# Shaping a minibinder for Staphostatin B

Target, the bacterial protein Staphostatin B: MYQLHFIHINDDALTLTKSKQDTIHLFIGNWINPSAQKSISIRTGVDTNHNQYQILQIDTEHQRIKLTSEEDPQLMYILDYEDTNHIFIQTSVKNSYGTSRPIRYEKF

Starting binder, 73 residues: QELSGSPEALDKAFDRLLDLQKELAREEDEGPWGFLSASASAEAIEREIEEAKKQFSPEDLKKILDVYALAAQ

Here is the predicted structure of the unmutated complex.
């Protein structure tokens, strides 16, 4: 049984450059980690039925996005693009040595 | 010498920590020998991670998050 999680990235900031928009789009899709039995759907747009994530940083050079959860603003999610079929997701909290271990997800 | 705790230095150090953790995760995910065949590379990466973590307090990590929030506006 896979636990499905949704990451709805709020990209309402229409001032994003093309390269920043392209960087966000690298992460859009459905991703799975069989070992952790987790599935994550990453999408853009506002969905009041799901936890929203605000963009803290878009690093086009490293293909990395940092998000904060609206439900827990001290919790940061770090998305790292590896290739078309793989991304890493990790979290950062101030009292847990700064970061979790990154988890690799496969495109589904 | 270098001023510890400046936002730019913390941001650079934080990104270095992220890169190291990702590198270690690749080592652990790449094969059936992840635990039993833990390489000298994985041990070296773990040591670098521990050294990199010493640069951070919870207060410094909060500073990084605050800087990111301002930059995202």
């Amino acid at each position: 049984m896979y636990q499905l999680h949704f990451i709805h990235i709020n990209d309402d900031a229409l001032t994003l450059t093309k390269s920043k928009q392209d960087t966000i789009h690298l992460f859009i899709g459905n991703w799975i980690n069989p070992s952790a039995q987790k599935s994550i759907s990453i999408r853009t747009g506002v969905d009041t039925n799901h936890n929203q994530y605000q963009i803290l940083q878009i690093d086009t050079e490293h293909q990395r996005i940092k998000l904060t959860s609206e439900e827990d603003p001290q919790l940061m999610y770090i998305l790292d693009y590896e290739d078309t079929n793989h991304i890493f997701i990790q979290t950062s909290v101030k009292n847990s040595y700064g970061t979790s271990r990154p988890i690799r997800y496969e495109k589904f | 010498q270098e001023l510890s705790g400046s936002p730019e230095a913390l941001d650079k150090a934080f990104d270095r920590l992220l890169d190291l953790q990702k590198e270690l995760a690749r080592e652990e995910d790449e094969g059936p020998w992840g635990f039993l065949s833990a390489s000298a590379s994985a041990e070296a990466i773990e040591r670098e991670i521990e050294e990199a973590k010493k640069q951070f307090s919870p207060e410094d990590l909060k500073k990084i998050l605050d800087v990111y929030a301002l930059a995202a506006q």

The site spans several target strands and their adjoining loops. It mixes nonpolar side chains, such as Met76, Ile78 and Phe88, with charged ones, such as Asp59, Arg64, Lys66 and Asp80. The binder meets this surface with helices 1 and 3.

All structures and outcomes here come from comparing computer predictions, and none is measured. Each trial makes one or more swaps in the parent, meaning the best binder so far, and is judged against it.

## Helix 1 and the target's strands

Trial 1. What happens when F14Y, A25P, I49F and S57D are made together?

Result: Predicted binding is much weaker. In the parent, Phe14 rests on target Lys66, Met76 and Thr99, and Ala25 on target Phe88 and Pro102; binder Ile49 and Ser57 have no lasting partners. The variant cannot be placed reliably. Proline may distort helix 1, though its effect is not isolated.

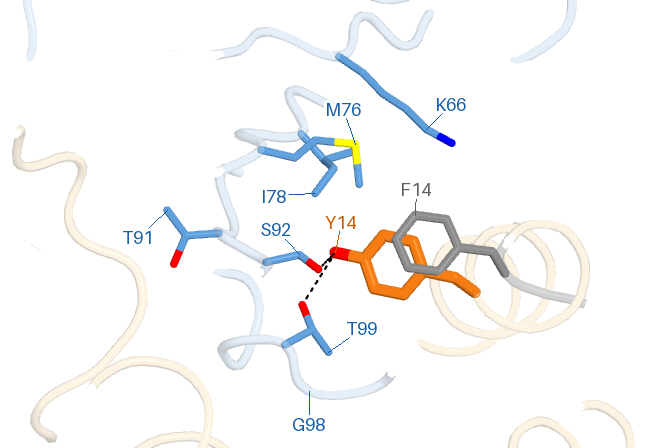
F14Y, with the old side chain gray, the new one orange and target residues, including Lys66, Met76 and Thr99, blue. These views use one predicted model apiece and draw its polar contacts as dashes; the text counts only contacts that most of the models share.

Trial 2. How does the binder respond to D15E, D19L, K22Q and A72Y?

Result: The swaps make predicted binding far weaker and the pose uncertain. The parent has salt bridges from Asp15 to target Arg64 and Lys66, from Asp19 to target Arg64, and from Lys22 to target Asp80. Removing the charges at 19 and 22 may hurt, as may enlarging binder Ala72 against target Leu56.

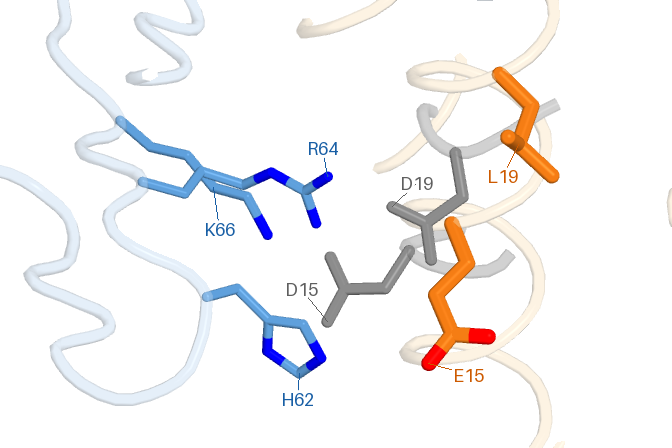
D15E and D19L with target His62, Arg64 and Lys66.

Trial 3. What does A25D do alone?

Result: Predicted binding becomes much weaker, and no dependable pose emerges. Binder Ala25 lies against target Phe88 and Pro102. These nonpolar rings probably suit a small methyl group better than a larger carboxylate that prefers water.

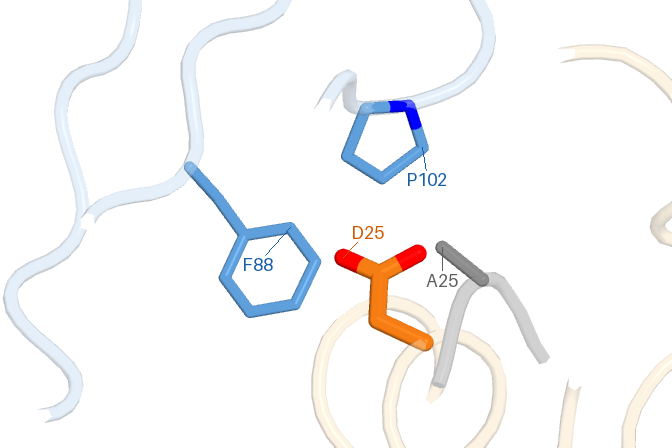
A25D with target Phe88 and Pro102.

Trial 4. What follows from Q21L, K22N, R26I and L65S?

Result: This variant has far weaker predicted binding. Its placement is unresolved, but the swaps remove the groups through which binder Gln21 hydrogen-bonds to target Gln90 and Thr99, and binder Lys22 and Arg26 pair with target Asp80 and Glu82. Serine also offers less surface than binder Leu65, which touches target Gln74 and Met76. Any of these losses could contribute.

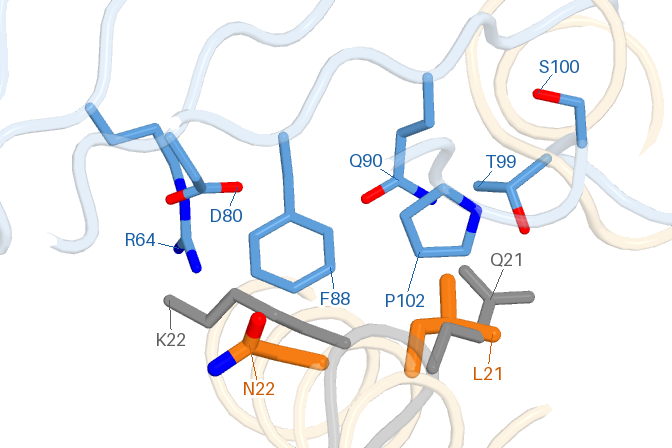
K22N and Q21L with target Asp80, Phe88, Gln90 and Thr99.

## In and around helix 1

Trial 5. Does E30Q, in the loop after helix 1, make a difference?

Result: Predicted binding is weaker. Binder Glu30 has no steady partner on the target, and the Gln30 variant lacks a trustworthy pose, so contacts do not explain the decline.

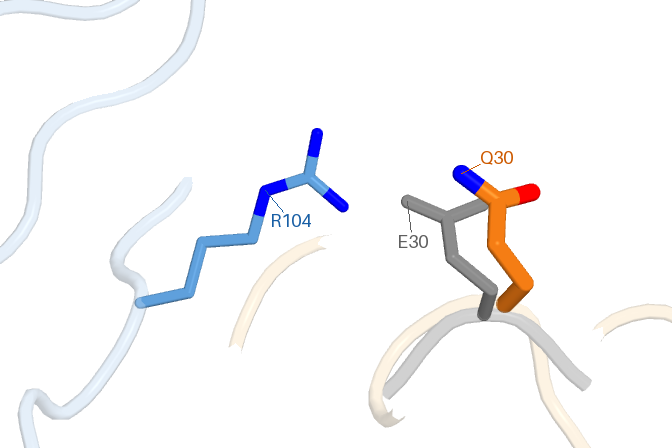
E30Q with target Arg104.

Trial 6. How do L17D, D19W and K22R fare?

Result: Together they give much weaker predicted binding, with no clear docking position. Arginine keeps the charge that binder Lys22 offers target Asp80, but tryptophan cannot replace the salt bridge from binder Asp19 to target Arg64. Binder Leu17 has no regular target contact. The three effects cannot be separated.

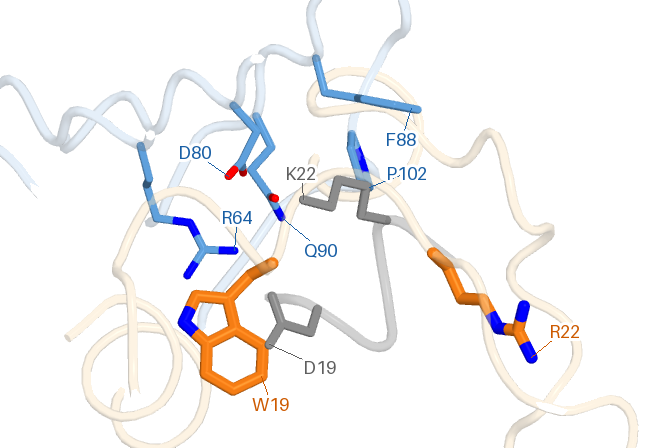
K22R and D19W with target Arg64, Asp80 and Phe88.

Trial 7. What comes of A25L, E46L and A72V?

Result: Predicted binding is far weaker, leaving the complex ill-defined. The parent's Ala25 sits against target Phe88 and Pro102, and its Ala72 against target Leu56, while its Glu46 holds no target contact. Leucine is nonpolar, so any trouble at 25 may be one of size, although the other swaps could be responsible.

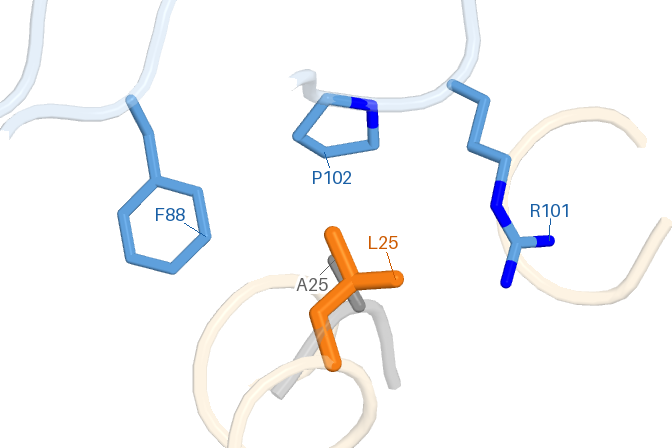
A25L with target Phe88, Arg101 and Pro102.

Trial 8. What is the effect of F14R?

Result: This single swap makes predicted binding much weaker. The ring of binder Phe14 lies on target Lys66, Met76 and Thr99. The variant has no reliable pose, but a likely reading is that arginine gives up aromatic packing and brings a positive charge toward target Lys66.

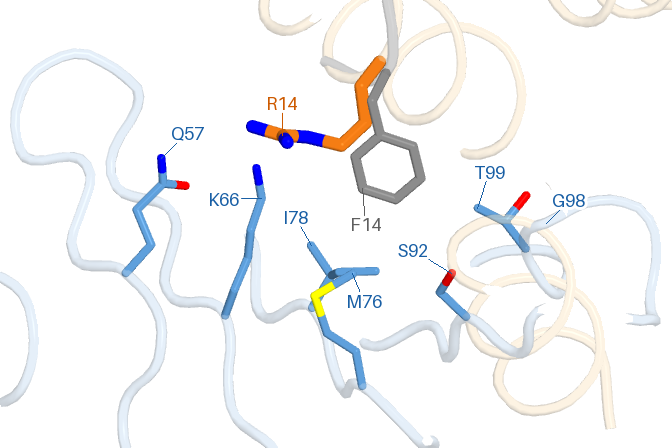
F14R with target Lys66, Met76 and Thr99.

Trial 9. How does R26I behave by itself?

Result: Predicted binding is about unchanged, and the parent stays. Binder Ile26 still touches target Phe88 but loses the arginine's salt bridge to target Glu82, which now has the like-charged binder Glu30 nearby. That bridge appears dispensable, suggesting that the decline in trial 4 involves the other swaps.

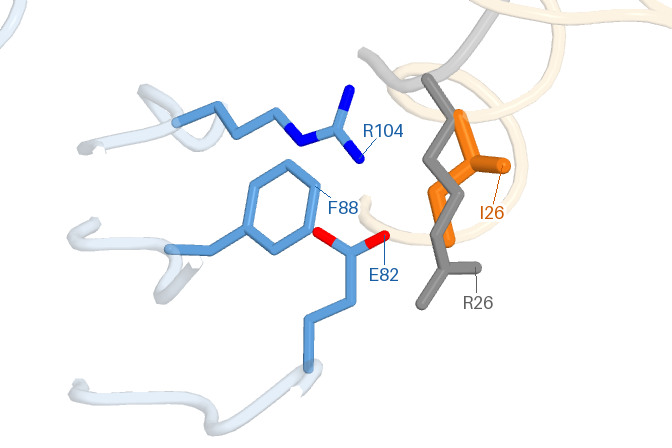
R26I with target Glu82, Phe88 and Arg104.

## The face formed by helices 1 and 3

Trial 10. What do D15E, K53E, L65F and Y68L do together?

Result: They yield far weaker predicted binding and an unsettled pose. The parent's Leu65 and Tyr68 both cover target Met76, and the tyrosine also touches target Leu56 and hydrogen-bonds to target Lys66. Reshaping this patch may be costly. However, D15E also lengthens an acid near target Asp59, and K53E reverses a charge that grazes target Tyr97.

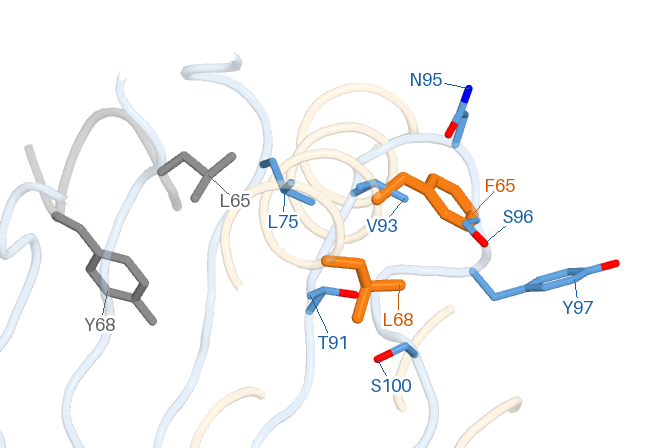
Y68L and L65F with target Leu75, Val93 and Tyr97.

Trial 11. Where does L17S leave the binder?

Result: Predicted binding ends up much weaker, with no credible placement. Contacts offer no explanation, since binder Leu17 does not consistently touch the target. It may instead support the binder's own fold, a job for which serine, like the aspartate of trial 6, is poorly suited.

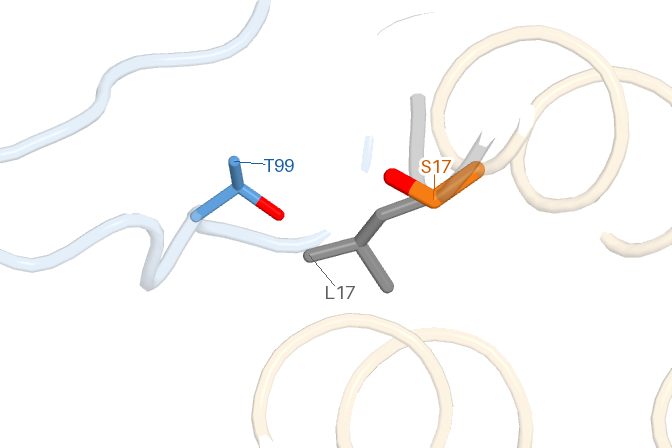
L17S with target Thr99.

Trial 12. What changes with Y68I?

Result: The swap weakens predicted binding, and the new contacts are uncertain. Binder Tyr68 spans target Leu56, Lys66 and Met76. Isoleucine, like the leucine tried earlier, lacks both ring and hydroxyl, so it probably covers less of that surface and cannot supply the hydrogen bond to target Lys66.

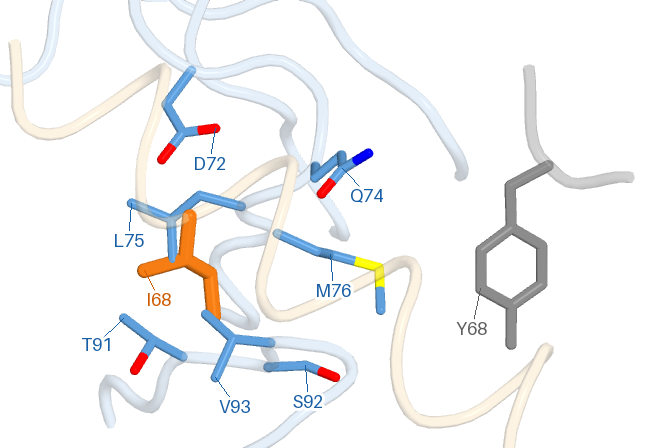
Y68I with target Gln74, Met76 and Val93.

Trial 13. How does D15N compare with the parent?

Result: Predicted binding is much stronger, and this variant becomes the parent. Binder Asp15 forms salt bridges with target Arg64 and Lys66 but sits close to the negative target Asp59. Neutral Asn15 hydrogen-bonds to all three and touches target His62. The gain plausibly comes from relieving repulsion while keeping polar contacts, which glutamate would not achieve.

Elsewhere, binder Asp11 gains a hydrogen bond to target Gln57, binder Phe14 reaches target Ile78, and binder Lys62 meets target Asn95. Binder Tyr68 loses its hydrogen bond to target Lys66, which therefore seems inessential.

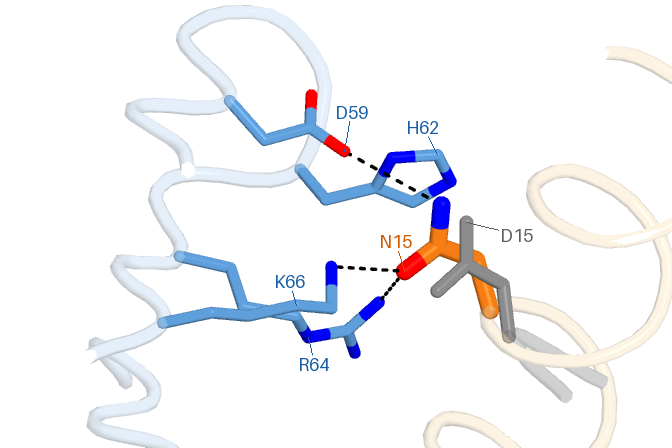
D15N with target Asp59, His62, Arg64 and Lys66.

## Helix 3 and the target loop after Val93

Trial 14. What happens with R26Q, W33G, L61N and L65H?

Result: The set gives stronger predicted binding, and all four swaps carry forward. Where binder Leu61 leans on target Tyr97, Asn61 hydrogen-bonds to target Ser92 and the backbone of Val93 and Ser96. Binder His65 keeps the leucine's contact with target Met76, trades target Gln74 and Leu75 for Ser92, Val93 and Lys94, and hydrogen-bonds to that serine.

Binder Gln26 stays on target Phe88 and replaces the salt bridge to target Glu82 with a hydrogen bond. Binder position 33 has no stable contact before or after. The new polar network is a plausible source of the gain, but no swap is tested alone.

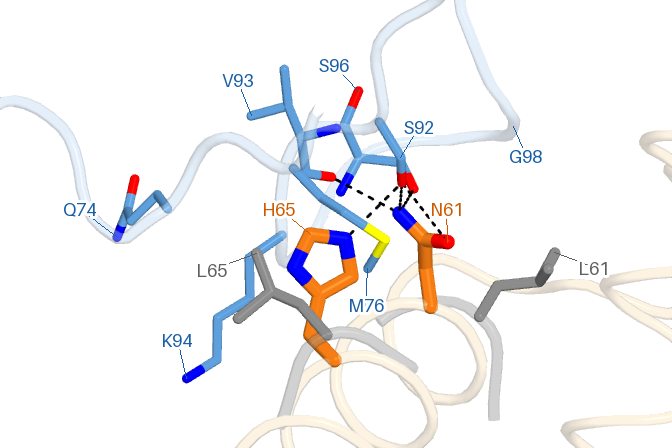
L65H and L61N with target Met76, Ser92, Val93 and Ser96.

Trial 15. What is the outcome of D11T, D29S, N61E and D66L?

Result: Predicted binding turns far weaker. Binder Thr11 loses the hydrogen bond to target Gln57, while binder Ser29 and Leu66 give up salt bridges to target Arg104 and Lys94, respectively. Binder Glu61 only brushes the target loop, without the asparagine's hydrogen bonds. These scattered polar losses probably add up.

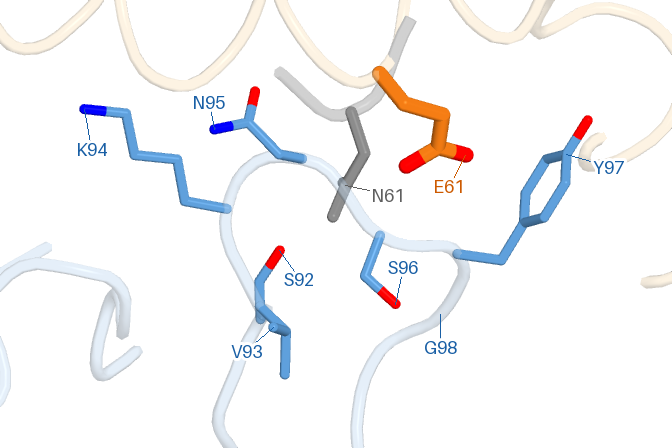
N61E with target Ser92, Val93, Ser96 and Tyr97.

## The center and rim of the interface

Trial 16. How do L18M, S57N and P58F affect the design?

Result: Predicted binding is weaker. Binder Met18 keeps the leucine's contacts with target Arg64, Ile78 and Gln90 and adds Lys66 and Thr99. Binder positions 57 and 58 keep their partners. Meanwhile, binder Lys22 loses a hydrogen bond to the backbone of target Tyr81, and binder Lys62 leaves target Lys94, so the new side chains may shift the fit.

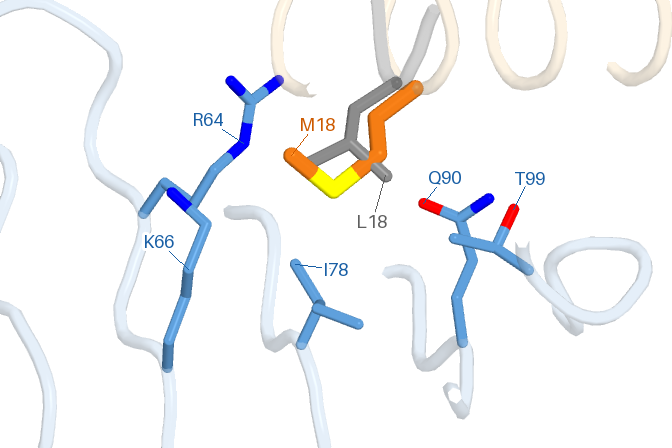
L18M with target Arg64, Lys66, Ile78, Gln90 and Thr99.

Trial 17. What follows from E27I, K53S and F56I?

Result: Predicted binding grows stronger, making this the new parent. Binder positions 27 and 53 have no persistent target contact in either version, and 56 only grazes target Tyr97, so their contacts do not explain the gain. The effect may be indirect: binder Asn61 now touches target Lys94 and hydrogen-bonds to the backbone of target Asn95, although binder Leu18 loses target Gln90.

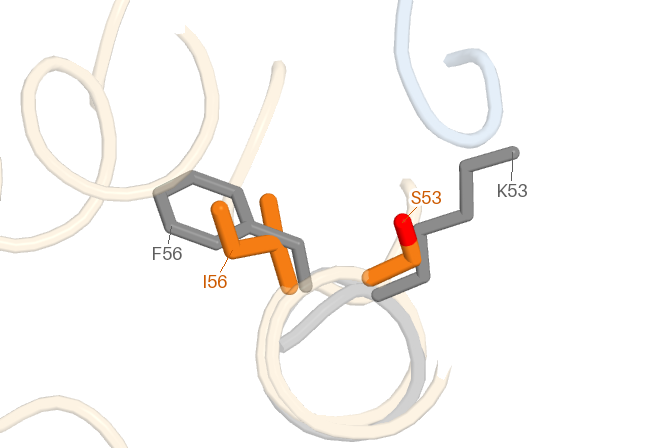
F56I and K53S, with no target residue close enough to draw.

Trial 18. How does the binder fare with F14Q, L18I, Q26N and N61A?

Result: Its predicted binding is much weaker, and its position is in doubt. Glutamine removes the binder ring that lies on target Met76, and isoleucine changes the shape facing target Arg64 and Ile78. Asparagine shortens the reach toward target Glu82, and alanine lacks the amide that bonds to target Ser92 and Asn95. Each could contribute.

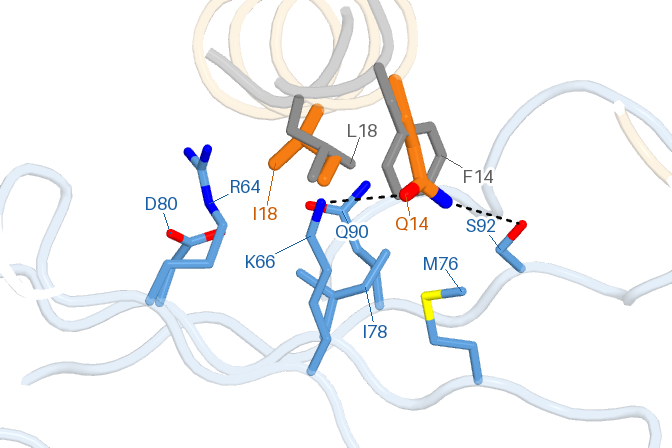
L18I and F14Q with target Arg64, Lys66, Met76 and Ile78.

Trial 19. What do G5L, A69V and L70R bring?

Result: They bring weaker predicted binding, so the parent stands. Binder position 69 skims target Leu56 as either alanine or valine, and binder positions 5 and 70 remain without firm partners. The contacts leave this outcome unexplained.

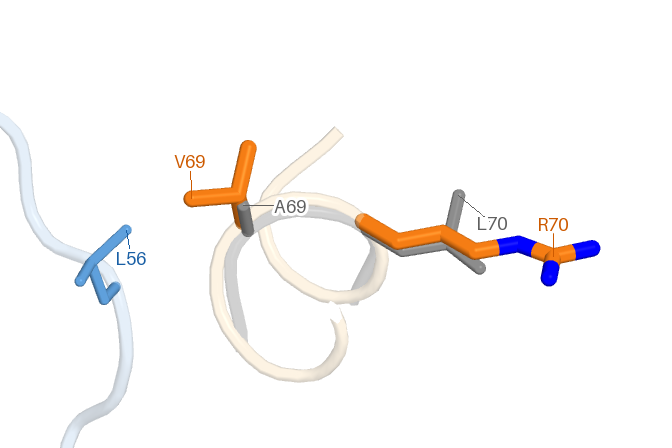
A69V and L70R with target Leu56.

## The whole interface

The best design comes from trial 17 and carries D15N, R26Q, E27I, W33G, K53S, F56I, L61N and L65H. Its predicted binding is much stronger than the starting binder's, and its interface is modelled with confidence.

Final binder: QELSGSPEALDKAFNRLLDLQKELAQIEDEGPGGFLSASASAEAIEREIEEASKQISPEDNKKIHDVYALAAQ

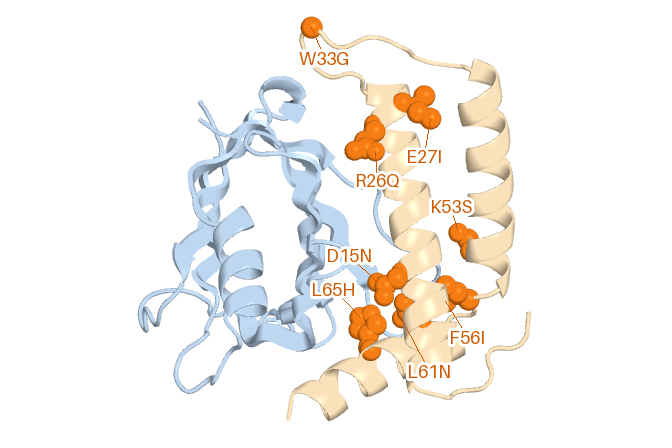
The final complex, with the target pale blue, the binder pale orange and side chains that differ from the start as orange spheres.

On binder helix 1, the predictions favor Phe14 and Leu18 over target Met76 and Ile78, and a small Ala25 against target Phe88. The clearest gain is a neutral amide, binder Asn15, where the target's positive and negative charges meet. Around these, the best design keeps Asp19, Lys22 and Asp29 opposite target Arg64, Asp80 and Arg104, plus hydrogen bonds from its Asp11, Gln21 and Gln26. Most of that polar evidence comes from grouped swaps, and position 26 also tolerates isoleucine.

On binder helix 3, the predictions favor an aromatic Tyr68 across target Leu56 and Met76. They also favor, as part of a group, hydrogen-bonding side chains at 61 and 65 facing target Ser92 and the adjoining loop, with binder Asp66 retained opposite target Lys94.

The predictions argue against arginine at binder position 14, an acid at 15 or 25, isoleucine at 68 and, less certainly, extra bulk at 25 or 72. They also favor keeping binder Leu17 and Glu30, where single swaps weaken predicted binding even though neither residue holds a steady contact with the target.